# Nanobody substitutions against a Desulfovibrionaceae Rho protein

The site on this target posed a mixed chemical problem: acidic and basic side chains lay among hydrophobic ones, spread over helices and loops. A binder had to cover nonpolar surface without stranding charges or backbone groups away from water. The target was the Rho termination protein from Desulfovibrionaceae, possibly a single domain of it.

Target sequence: MSEEVKEISFEELELTKPLEKMTTKELRELCIAKLPMITGASGKDKDEIVAAIKELFGIEDEVTVSPYKQQIAELKKQIRALRADKEKVEERVVRDRIRRKINKLKKRTRKLAKTA

Starting nanobody (VHH): QVQLQESGGGLVQAGGSLRLSCAASGNFPRIISYGWYRQAPGKEREFVAGIAGKTTTDYADSVKGRFTISRDNAKNTVYLQMNSLKPEDTAVYYCAVAFRVALGPNANWDYWGQGTQVTVSS

In silico complex, binder last:
């Protein structure tokens, strides 16, 4: 790392394509070469590196949108699991309880997406 | 142009705490980095803390563990929480802003505040 000062603008990254279209290897090389203040890039996946760069430069992107993207993905995974559980259950009362859980998670997912 | 207004300085006993604030106003692009520097009488201005984005921070070794930099982007304001204050922390504290990533003691800053006095008595 250079010894003292880390100064760079987003334009000085000289990107030839959007961050979202870069590979994990390209993003890691970019961080090593130009963004050493982003520590642990070798341990981050692509989405984490892109999010870190955007957070650093204050970029809000309609496509890469939400600091809550991982939370939304986790909620959607829970919804899929509950739908699978509902398929295994025939009793109406139990199915309705699962349905209500699913609906609550869907509402929370939409709220996080709007808040982001 | 950016106007920077520091506040929160004053006189405090050793071991005490202060919280400095610096609010940016005016017409400017998004502030990417904030810094705090200090200058004691007869000494050169020295780096205290910097923040780029919301979470990327750097601290001078002399304040690490005692001082915390943070920001509120909705208010265009940077803060310096100073705990366990020592007489050696006595200085005029300056905030600075940059419209790019800028971290470390020799970073170049676009605008500086007027400074606020912090005096730590024994």
């Amino acid at each position: 790392m250079s010894e003292e000062v880390k100064e760079i603008s987003f334009e000085e990254l000289e990107l030839t394509k959007p961050l979202e279209k870069m590979t994990t290897k390209e993003l890691r090389e970019l961080c090593i070469a130009k963004l050493p203040m982003i520590t642990g890039a070798s341990g981050k996946d692509k989405d984490e590196i892109v999010a870190a760069i955007k957070e650093l430069f204050g970029i809000e992107d309609e496509v890469t949108v939400s600091p809550y993207k991982q939370q939304i993905a986790e909620l959607k995974k829970q919804i899929r699991a509950l739908r699978a559980d509902k398929e295994k259950v025939e009793e109406r009362v139990v199915r309705d309880r699962i349905r209500r859980k699913i609906n609550k998670l869907k509402k929370r997912t939409r709220k996080l997406a709007k808040t982001a | 142009q950016v106007q920077l207004q520091e506040s929160g300085g004053g006189l405090v006993q050793a071991g005490g705490s202060l919280r400095l604030s610096c609010a940016a106003s005016g017409n400017f692009p998004r502030i990417i980095s904030y810094g705090w520097y200090r200058q004691a009488p007869g000494k050169e201005r020295e780096f205290v803390a910097g923040i780029a984005g919301k979470t990327t921070t750097d601290y001078a070794d002399s304040v690490k563990g005692r001082f915390t930099i943070s920001r509120d982007n909705a208010k265009n304001t940077v803060y310096l929480q100073m705990n366990s204050l020592k007489p050696e922390d006595t200085a005029v504290y300056y905030c600075a802003v940059a419209f790019r990533v800028a971290l470390g003691p020799n970073a170049n800053w676009d605008y500086w505040g007027q400074g606020t006095q912090v005096t730590v008595s024994s």

The structures and all effects on binding were computational judgments drawn from a model of the interface, and none was measured. Residues were numbered sequentially along each chain, without an antibody numbering scheme. Each mutant was built on and compared with the baseline, the best design up to that point.

## A52P+T55N

In the binder's CDR2, Ala52 grazed target Leu56 and Thr55 grazed target Glu55. The mutant was disfavored by the calculation. It gave no reliable pose, so its contacts could not be read, although proline may have distorted the loop.

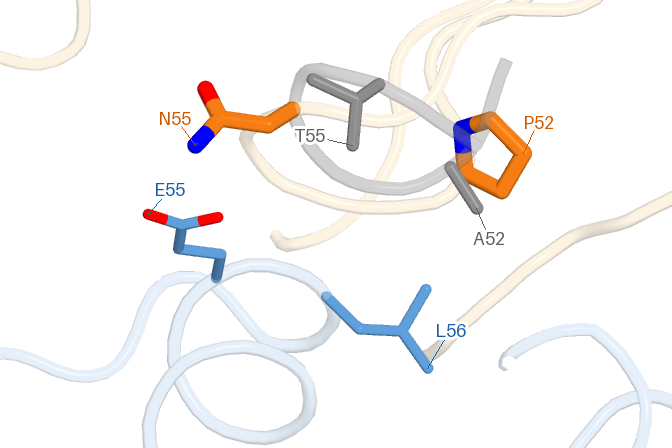
A52P and T55N near target Glu55 and Leu56, with old side chains gray, new ones orange and target residues blue. These views use one predicted model apiece and draw its polar contacts as dashes; some don't hold up in repeat predictions, and the text doesn't count them.

## G53R+R100Q

Binder Gly53 lay at the edge of target Glu55 and Leu56, while Arg100 in CDR3 formed a salt bridge with target Glu7 and rested against Ser9. The pair was predicted to diminish binding, and no dependable complex emerged. Loss of the charge pair or crowding at position 53 could have been responsible.

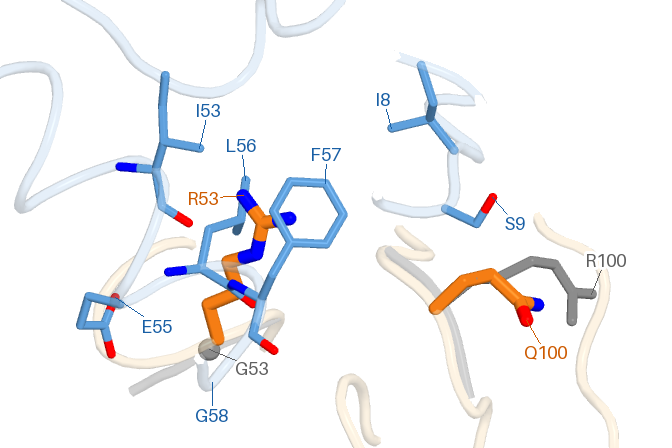
G53R and R100Q, overlaid on the baseline pose, near target Ile8, Ser9, Glu55 and Leu56.

## R30G+A107N

Arg30 in CDR1 lay against target Gly58 and hydrogen-bonded to its backbone; Ala107 in CDR3 only brushed target Val5 and Glu7. These substitutions were predicted to be damaging. The binder's placement became uncertain, perhaps because glycine had no side chain to reach the target backbone.

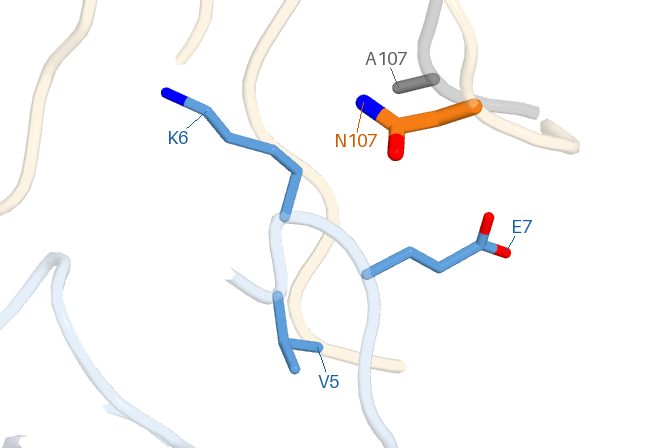
A107N beside target Val5, Lys6 and Glu7.

## T56I+A102Y

Binder Thr56 sat against target Met37 and Leu56, and binder Ala102 made marginal contact with target Lys6 and Glu7. The calculation disfavored the mutant and settled on no clear pose. Both side chains had grown, and either might have exceeded the available room.

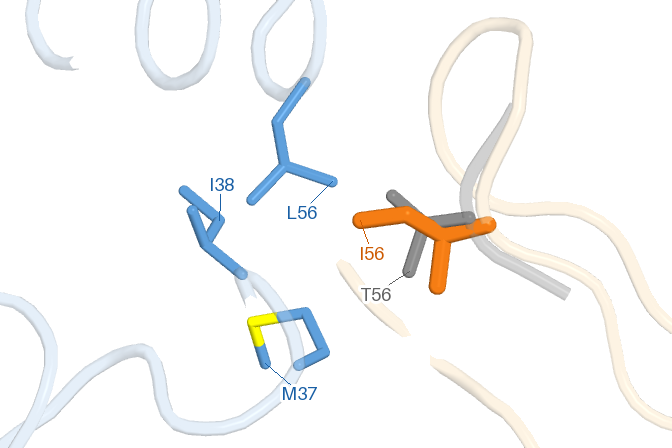
T56I beside target Met37, Ile38 and Leu56.

## I32F+V101K

Ile32 in CDR1 touched target Phe57. Val101 in CDR3 paired its backbone with that of target Ile8 and nestled among Ile8, Met37, Leu56 and Phe57. The mutant was predicted to diminish binding and could not be placed reliably. Burying a lysine charge among hydrophobic residues was a likely cost, though the larger Phe32 may have contributed.

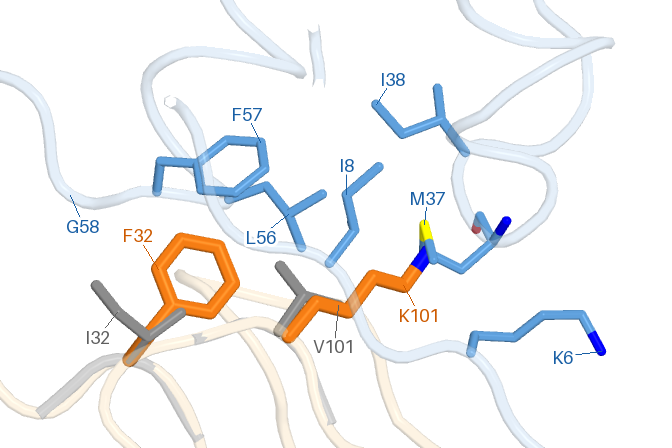
I32F and V101K, overlaid on the baseline pose, with target Ile8, Met37, Leu56 and Phe57.

## I32V+K54F

The baseline was still the starting design, in which binder Ile32 contacted target Phe57, and binder Lys54 leaned on target Glu55 and bonded to it through its own backbone. The pair was predicted to be advantageous and became the baseline.

Val32 kept the Phe57 contact. In a shifted pose, Phe54 made a backbone-to-backbone hydrogen bond with target Glu55 and spread across Glu55, Gly58, Ile59 and Glu60. Binder Gly53 gained a backbone bond with target Leu56, and binder Arg100 reached target Ile8. Binder Arg30 traded target Gly58 for Ile59, while binder Thr56 left target Met37. The ring's broader coverage plausibly helped, but its effect was not separated from that of Val32.

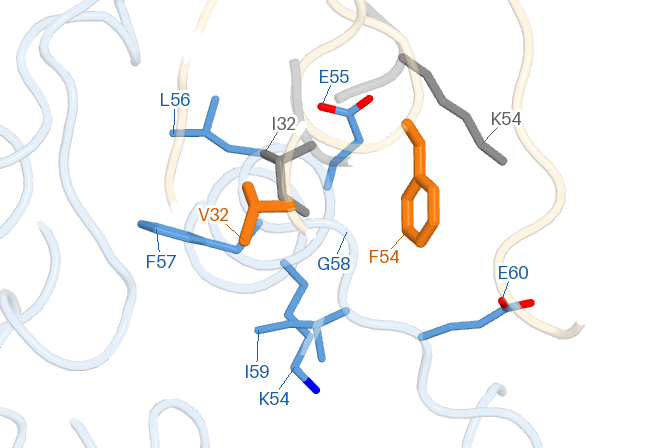
I32V and K54F along the target stretch from Lys54 to Glu60.

## D58N+N108P

Binder Asp58 had no persistent target contact, whereas Asn108 in CDR3 hydrogen-bonded to target Glu7 through both backbone and side chain. The mutant was strongly disfavored by the calculation, with no trustworthy pose. Proline lacks both a backbone NH and a side-chain amide, so loss of the Glu7 bonds was a reasonable explanation.

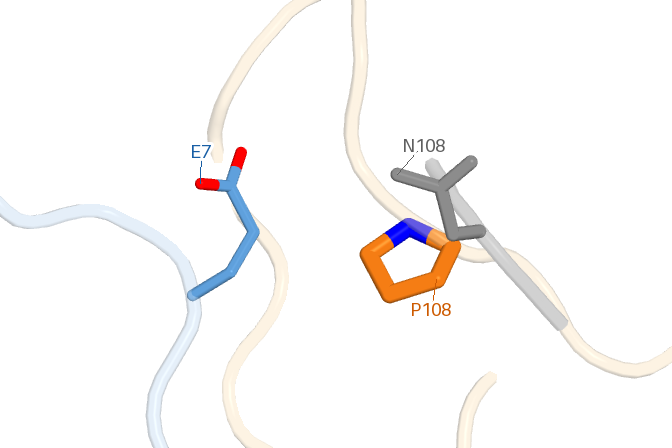
N108P next to target Glu7.

## A52F+T56V

Binder Ala52 skimmed target Leu56, and binder Thr56 no longer held any steady contact. The substitutions were predicted to boost binding and were carried forward.

Val56 settled against target Met37 and Leu56, while Phe52 still only skimmed Leu56. The pose moved again: binder Arg30 left target Ile59 and bonded to the backbones of Phe57 and Gly58, and binder Phe54 took over from Gly53 as backbone partner of target Leu56. Binder Val32 lost contact with target Phe57. Exchanging threonine's hydroxyl for a methyl probably suited the nonpolar patch, although Phe52 might have acted by reshaping the loop.

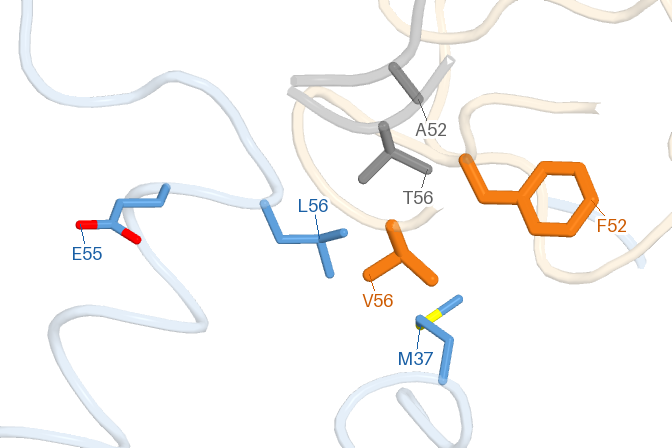
A52F and T56V with target Met37, Glu55 and Leu56.

## V56I+N108P

Binder Val56 lay against target Met37 and Leu56, and binder Asn108 retained its hydrogen bonds to target Glu7. This combination was predicted to be highly damaging. Ile56 kept the same neighbors, while Pro108 touched target Lys6 and Glu7 without hydrogen bonding. A second large setback with proline pointed to those missing bonds, without clearing isoleucine.

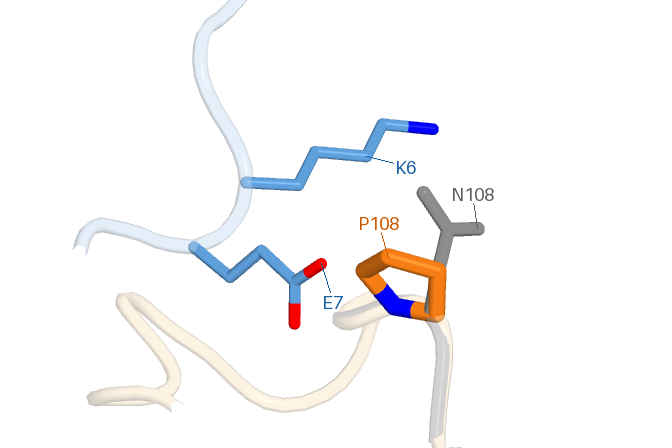
N108P beside target Lys6 and Glu7.

## G53N+L103F

Binder Gly53 scarcely met target Leu56. Leu103 in CDR3 contacted target Val5, Lys6, Glu7, Ile8 and Met37, and paired its backbone with that of Lys6. Binding was predicted to diminish sharply, and no convincing arrangement was found. A rigid ring may have fitted leucine's space poorly, or CDR2 may have needed glycine's flexibility.

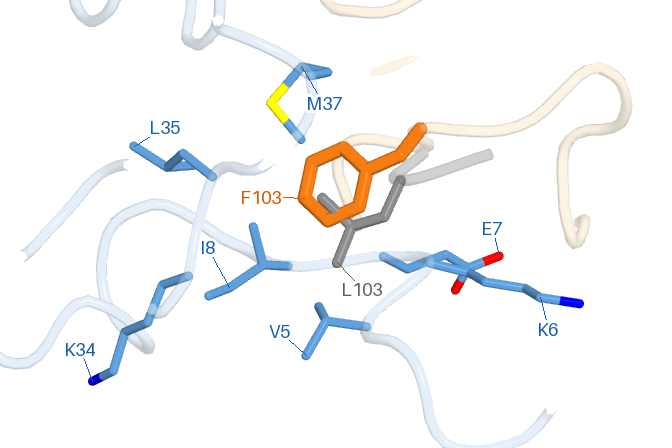
L103F among target Val5 to Ile8, Lys34, Leu35 and Met37.

## F54V+A107D

Binder Phe54 covered target Leu56, Phe57 and Gly58, with a backbone bond to Leu56; binder Ala107 lightly touched target Lys6 and Glu7. The calculation heavily disfavored the mutant and left its pose unresolved. Valine offered less surface than the ring, and aspartate may have been repelled by Glu7.

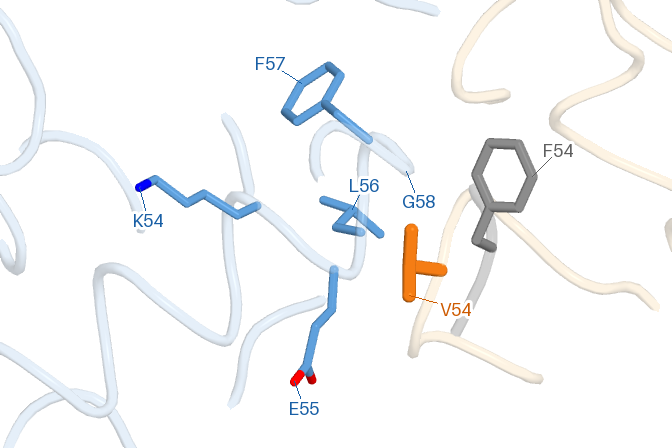
F54V, overlaid on the baseline pose, along target Lys54 to Gly58.

## F54R+R100G

Binder Phe54 lay over target Leu56 to Gly58. Binder Arg100 formed salt bridges with target Glu7 and Glu12, bonded to the Glu7 backbone and rested on Glu7 and Ile8. Replacing both was predicted to be severely damaging. No reliable complex resulted, plausibly because aromatic packing and charge pairing were removed together.

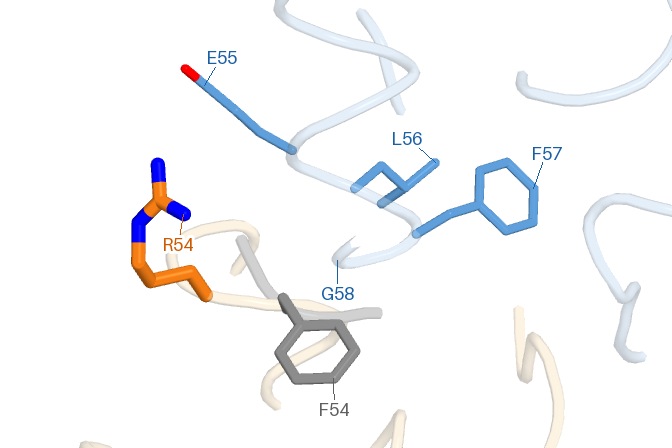
F54R, overlaid on the baseline pose, along target Glu55 to Gly58.

## R100A+N106V

Binder Arg100 bridged target Glu7 and Glu12, while binder Asn106 only grazed target Lys6. The mutant was predicted to diminish binding greatly. Ala100 touched target Glu7, Ile8 and Ser9, and Val106 met Lys6, but the salt bridges and arginine's hydrogen bond were gone. Packing alone apparently could not replace a positive charge beside these glutamates, though Val106 was not tested separately.

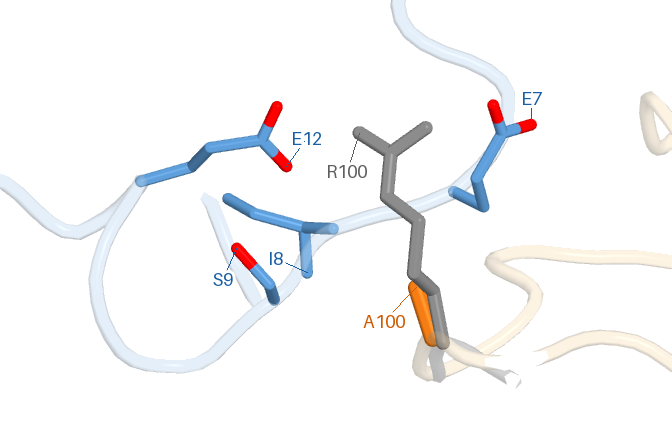
R100A with target Glu7, Ile8, Ser9 and Glu12.

## A102V+G104E

In CDR3, Ala102 made glancing contact with target Lys6, Glu7 and Met37, as Gly104 did with Lys6. The mutant was favored by the calculation and became the baseline. Val102 remained peripheral, whereas Glu104 now lay against target Lys6. An acid near that lysine may have been electrostatically helpful, but no salt bridge was modelled, and valine could also have stiffened the loop.

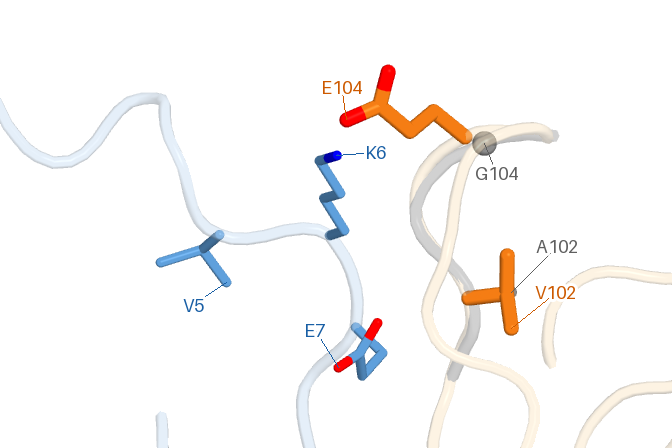
A102V and G104E beside target Val5, Lys6 and Glu7.

## F54K+V101L

Binder Phe54 still covered target Leu56 to Gly58. Binder Val101 touched target Leu56 and Phe57 while pairing its backbone with that of Ile8. The substitutions were predicted to be very damaging, and the pose became indeterminate. Restoring lysine removed the ring, and leucine may have been too long for valine's niche.

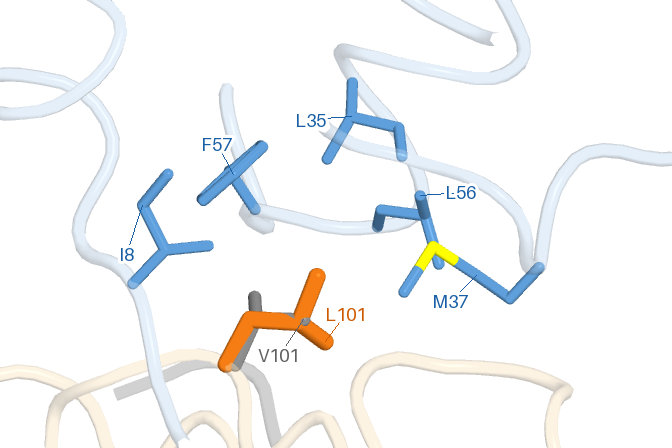
V101L among target Ile8, Leu35, Met37, Leu56 and Phe57.

## V56I+L103Y

Binder Val56 contacted target Met37 and Leu56, and binder Leu103 lay between target Met37 and the Val5 to Ile8 segment. The calculation strongly disfavored this pair. Both new residues kept the old contacts and Tyr103 added a hydrogen bond to the backbone of target Lys34, while binder Glu104 lost target Lys6. These small differences did not explain so large a drop.

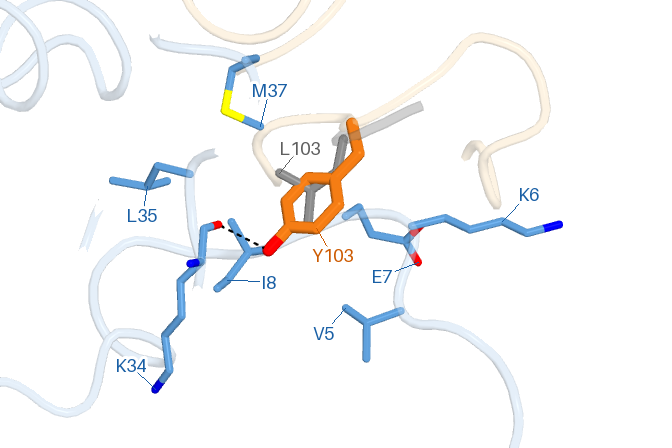
L103Y with target Val5 to Ile8, Lys34, Leu35 and Met37.

## L103I+E104D

Binder Leu103 spanned target Val5 to Ile8 and Met37, and binder Glu104 rested on target Lys6. These conservative substitutions were predicted to diminish binding. Ile103 kept leucine's contacts and added target Pro36, Asp104 stayed on Lys6 and gained a backbone bond with it, and binder Ala107 reached target Glu7. The contacts did not account for the result; altered branching or reach may have strained the loop.

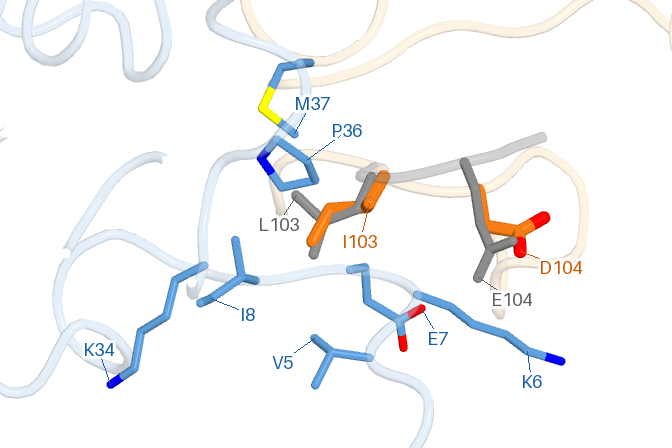
L103I and E104D near target Val5 to Ile8, Pro36 and Met37.

## L103H+A107K

Binder Leu103 held its place between target Met37 and Val5 to Ile8, and binder Ala107 sat against target Lys6. The mutant was predicted to be strongly damaging and had no well-defined pose. Histidine may have been too polar for leucine's position, and Lys107 may have repelled target Lys6.

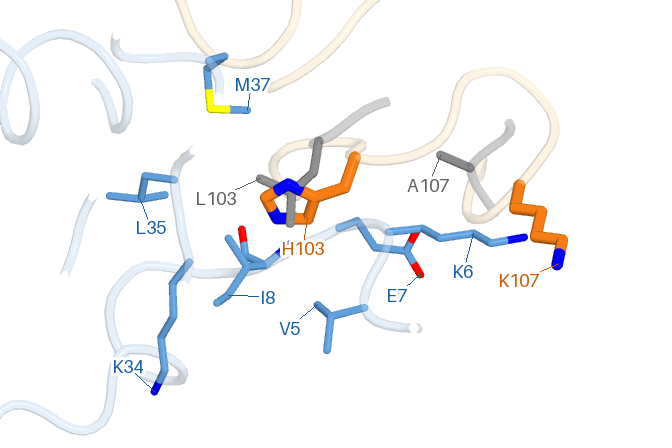
L103H and A107K, overlaid on the baseline pose, with target Val5 to Ile8, Lys34 and Met37.

## The resulting design: I32V+A52F+K54F+T56V+A102V+G104E

Best design overall: QVQLQESGGGLVQAGGSLRLSCAASGNFPRIVSYGWYRQAPGKEREFVAGIFGFTVTDYADSVKGRFTISRDNAKNTVYLQMNSLKPEDTAVYYCAVAFRVVLEPNANWDYWGQGTQVTVSS

This design was strongly favored over the starting nanobody by the calculation, although confidence in its predicted interface was only moderate.

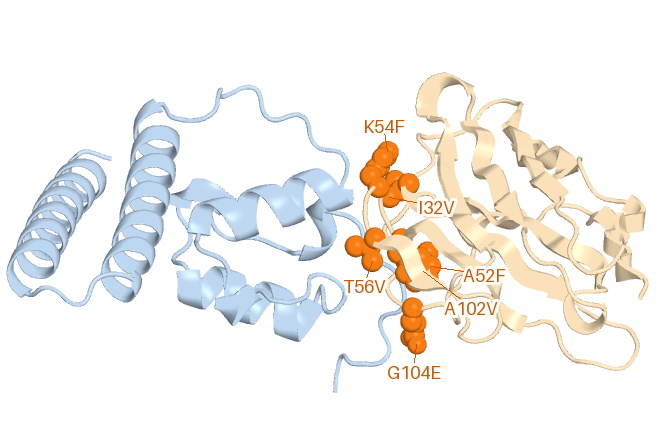
The whole final complex, with the target pale blue, the binder pale orange and side chains that differ from the start as orange spheres.

## What the predictions favored at this site

Because substitutions came in pairs, preferences at single positions remained inferences. The predictions favored a CDR3 lying along target Val5 to Ile8, with binder Val101 and Leu103 pairing their backbones with target Ile8 and Lys6. Their aliphatic side chains reached the hydrophobic patch, valine at target Leu56 and Phe57 and leucine at Met37. Polar residues completed this side of the binder: Arg100 supplied a positive charge for target Glu7 and Glu12, Asn108 offered hydrogen bonds to Glu7, and Glu104 placed an acid beside Lys6.

In CDR2, the predictions favored an aromatic Phe54 over target Leu56 to Gly58 and a compact, nonpolar Val56 against target Met37 and Leu56. Arg30 in CDR1 added hydrogen bonds to the target backbone at Phe57 and Gly58. Binder Val32, Phe52 and Val102 arrived in favored pairs but ended with little direct contact.

The changes to avoid, as far as the predictions showed, were removing binder Arg30, Phe54 or Arg100, placing proline at 52 or 108, and enlarging Gly53, Val101 or Ala107. Every mutant with isoleucine at binder position 56 or a replacement for Leu103 was also disfavored, even when contacts were kept or added. Side-chain shape and matched charge therefore appeared to matter more here than extra bulk.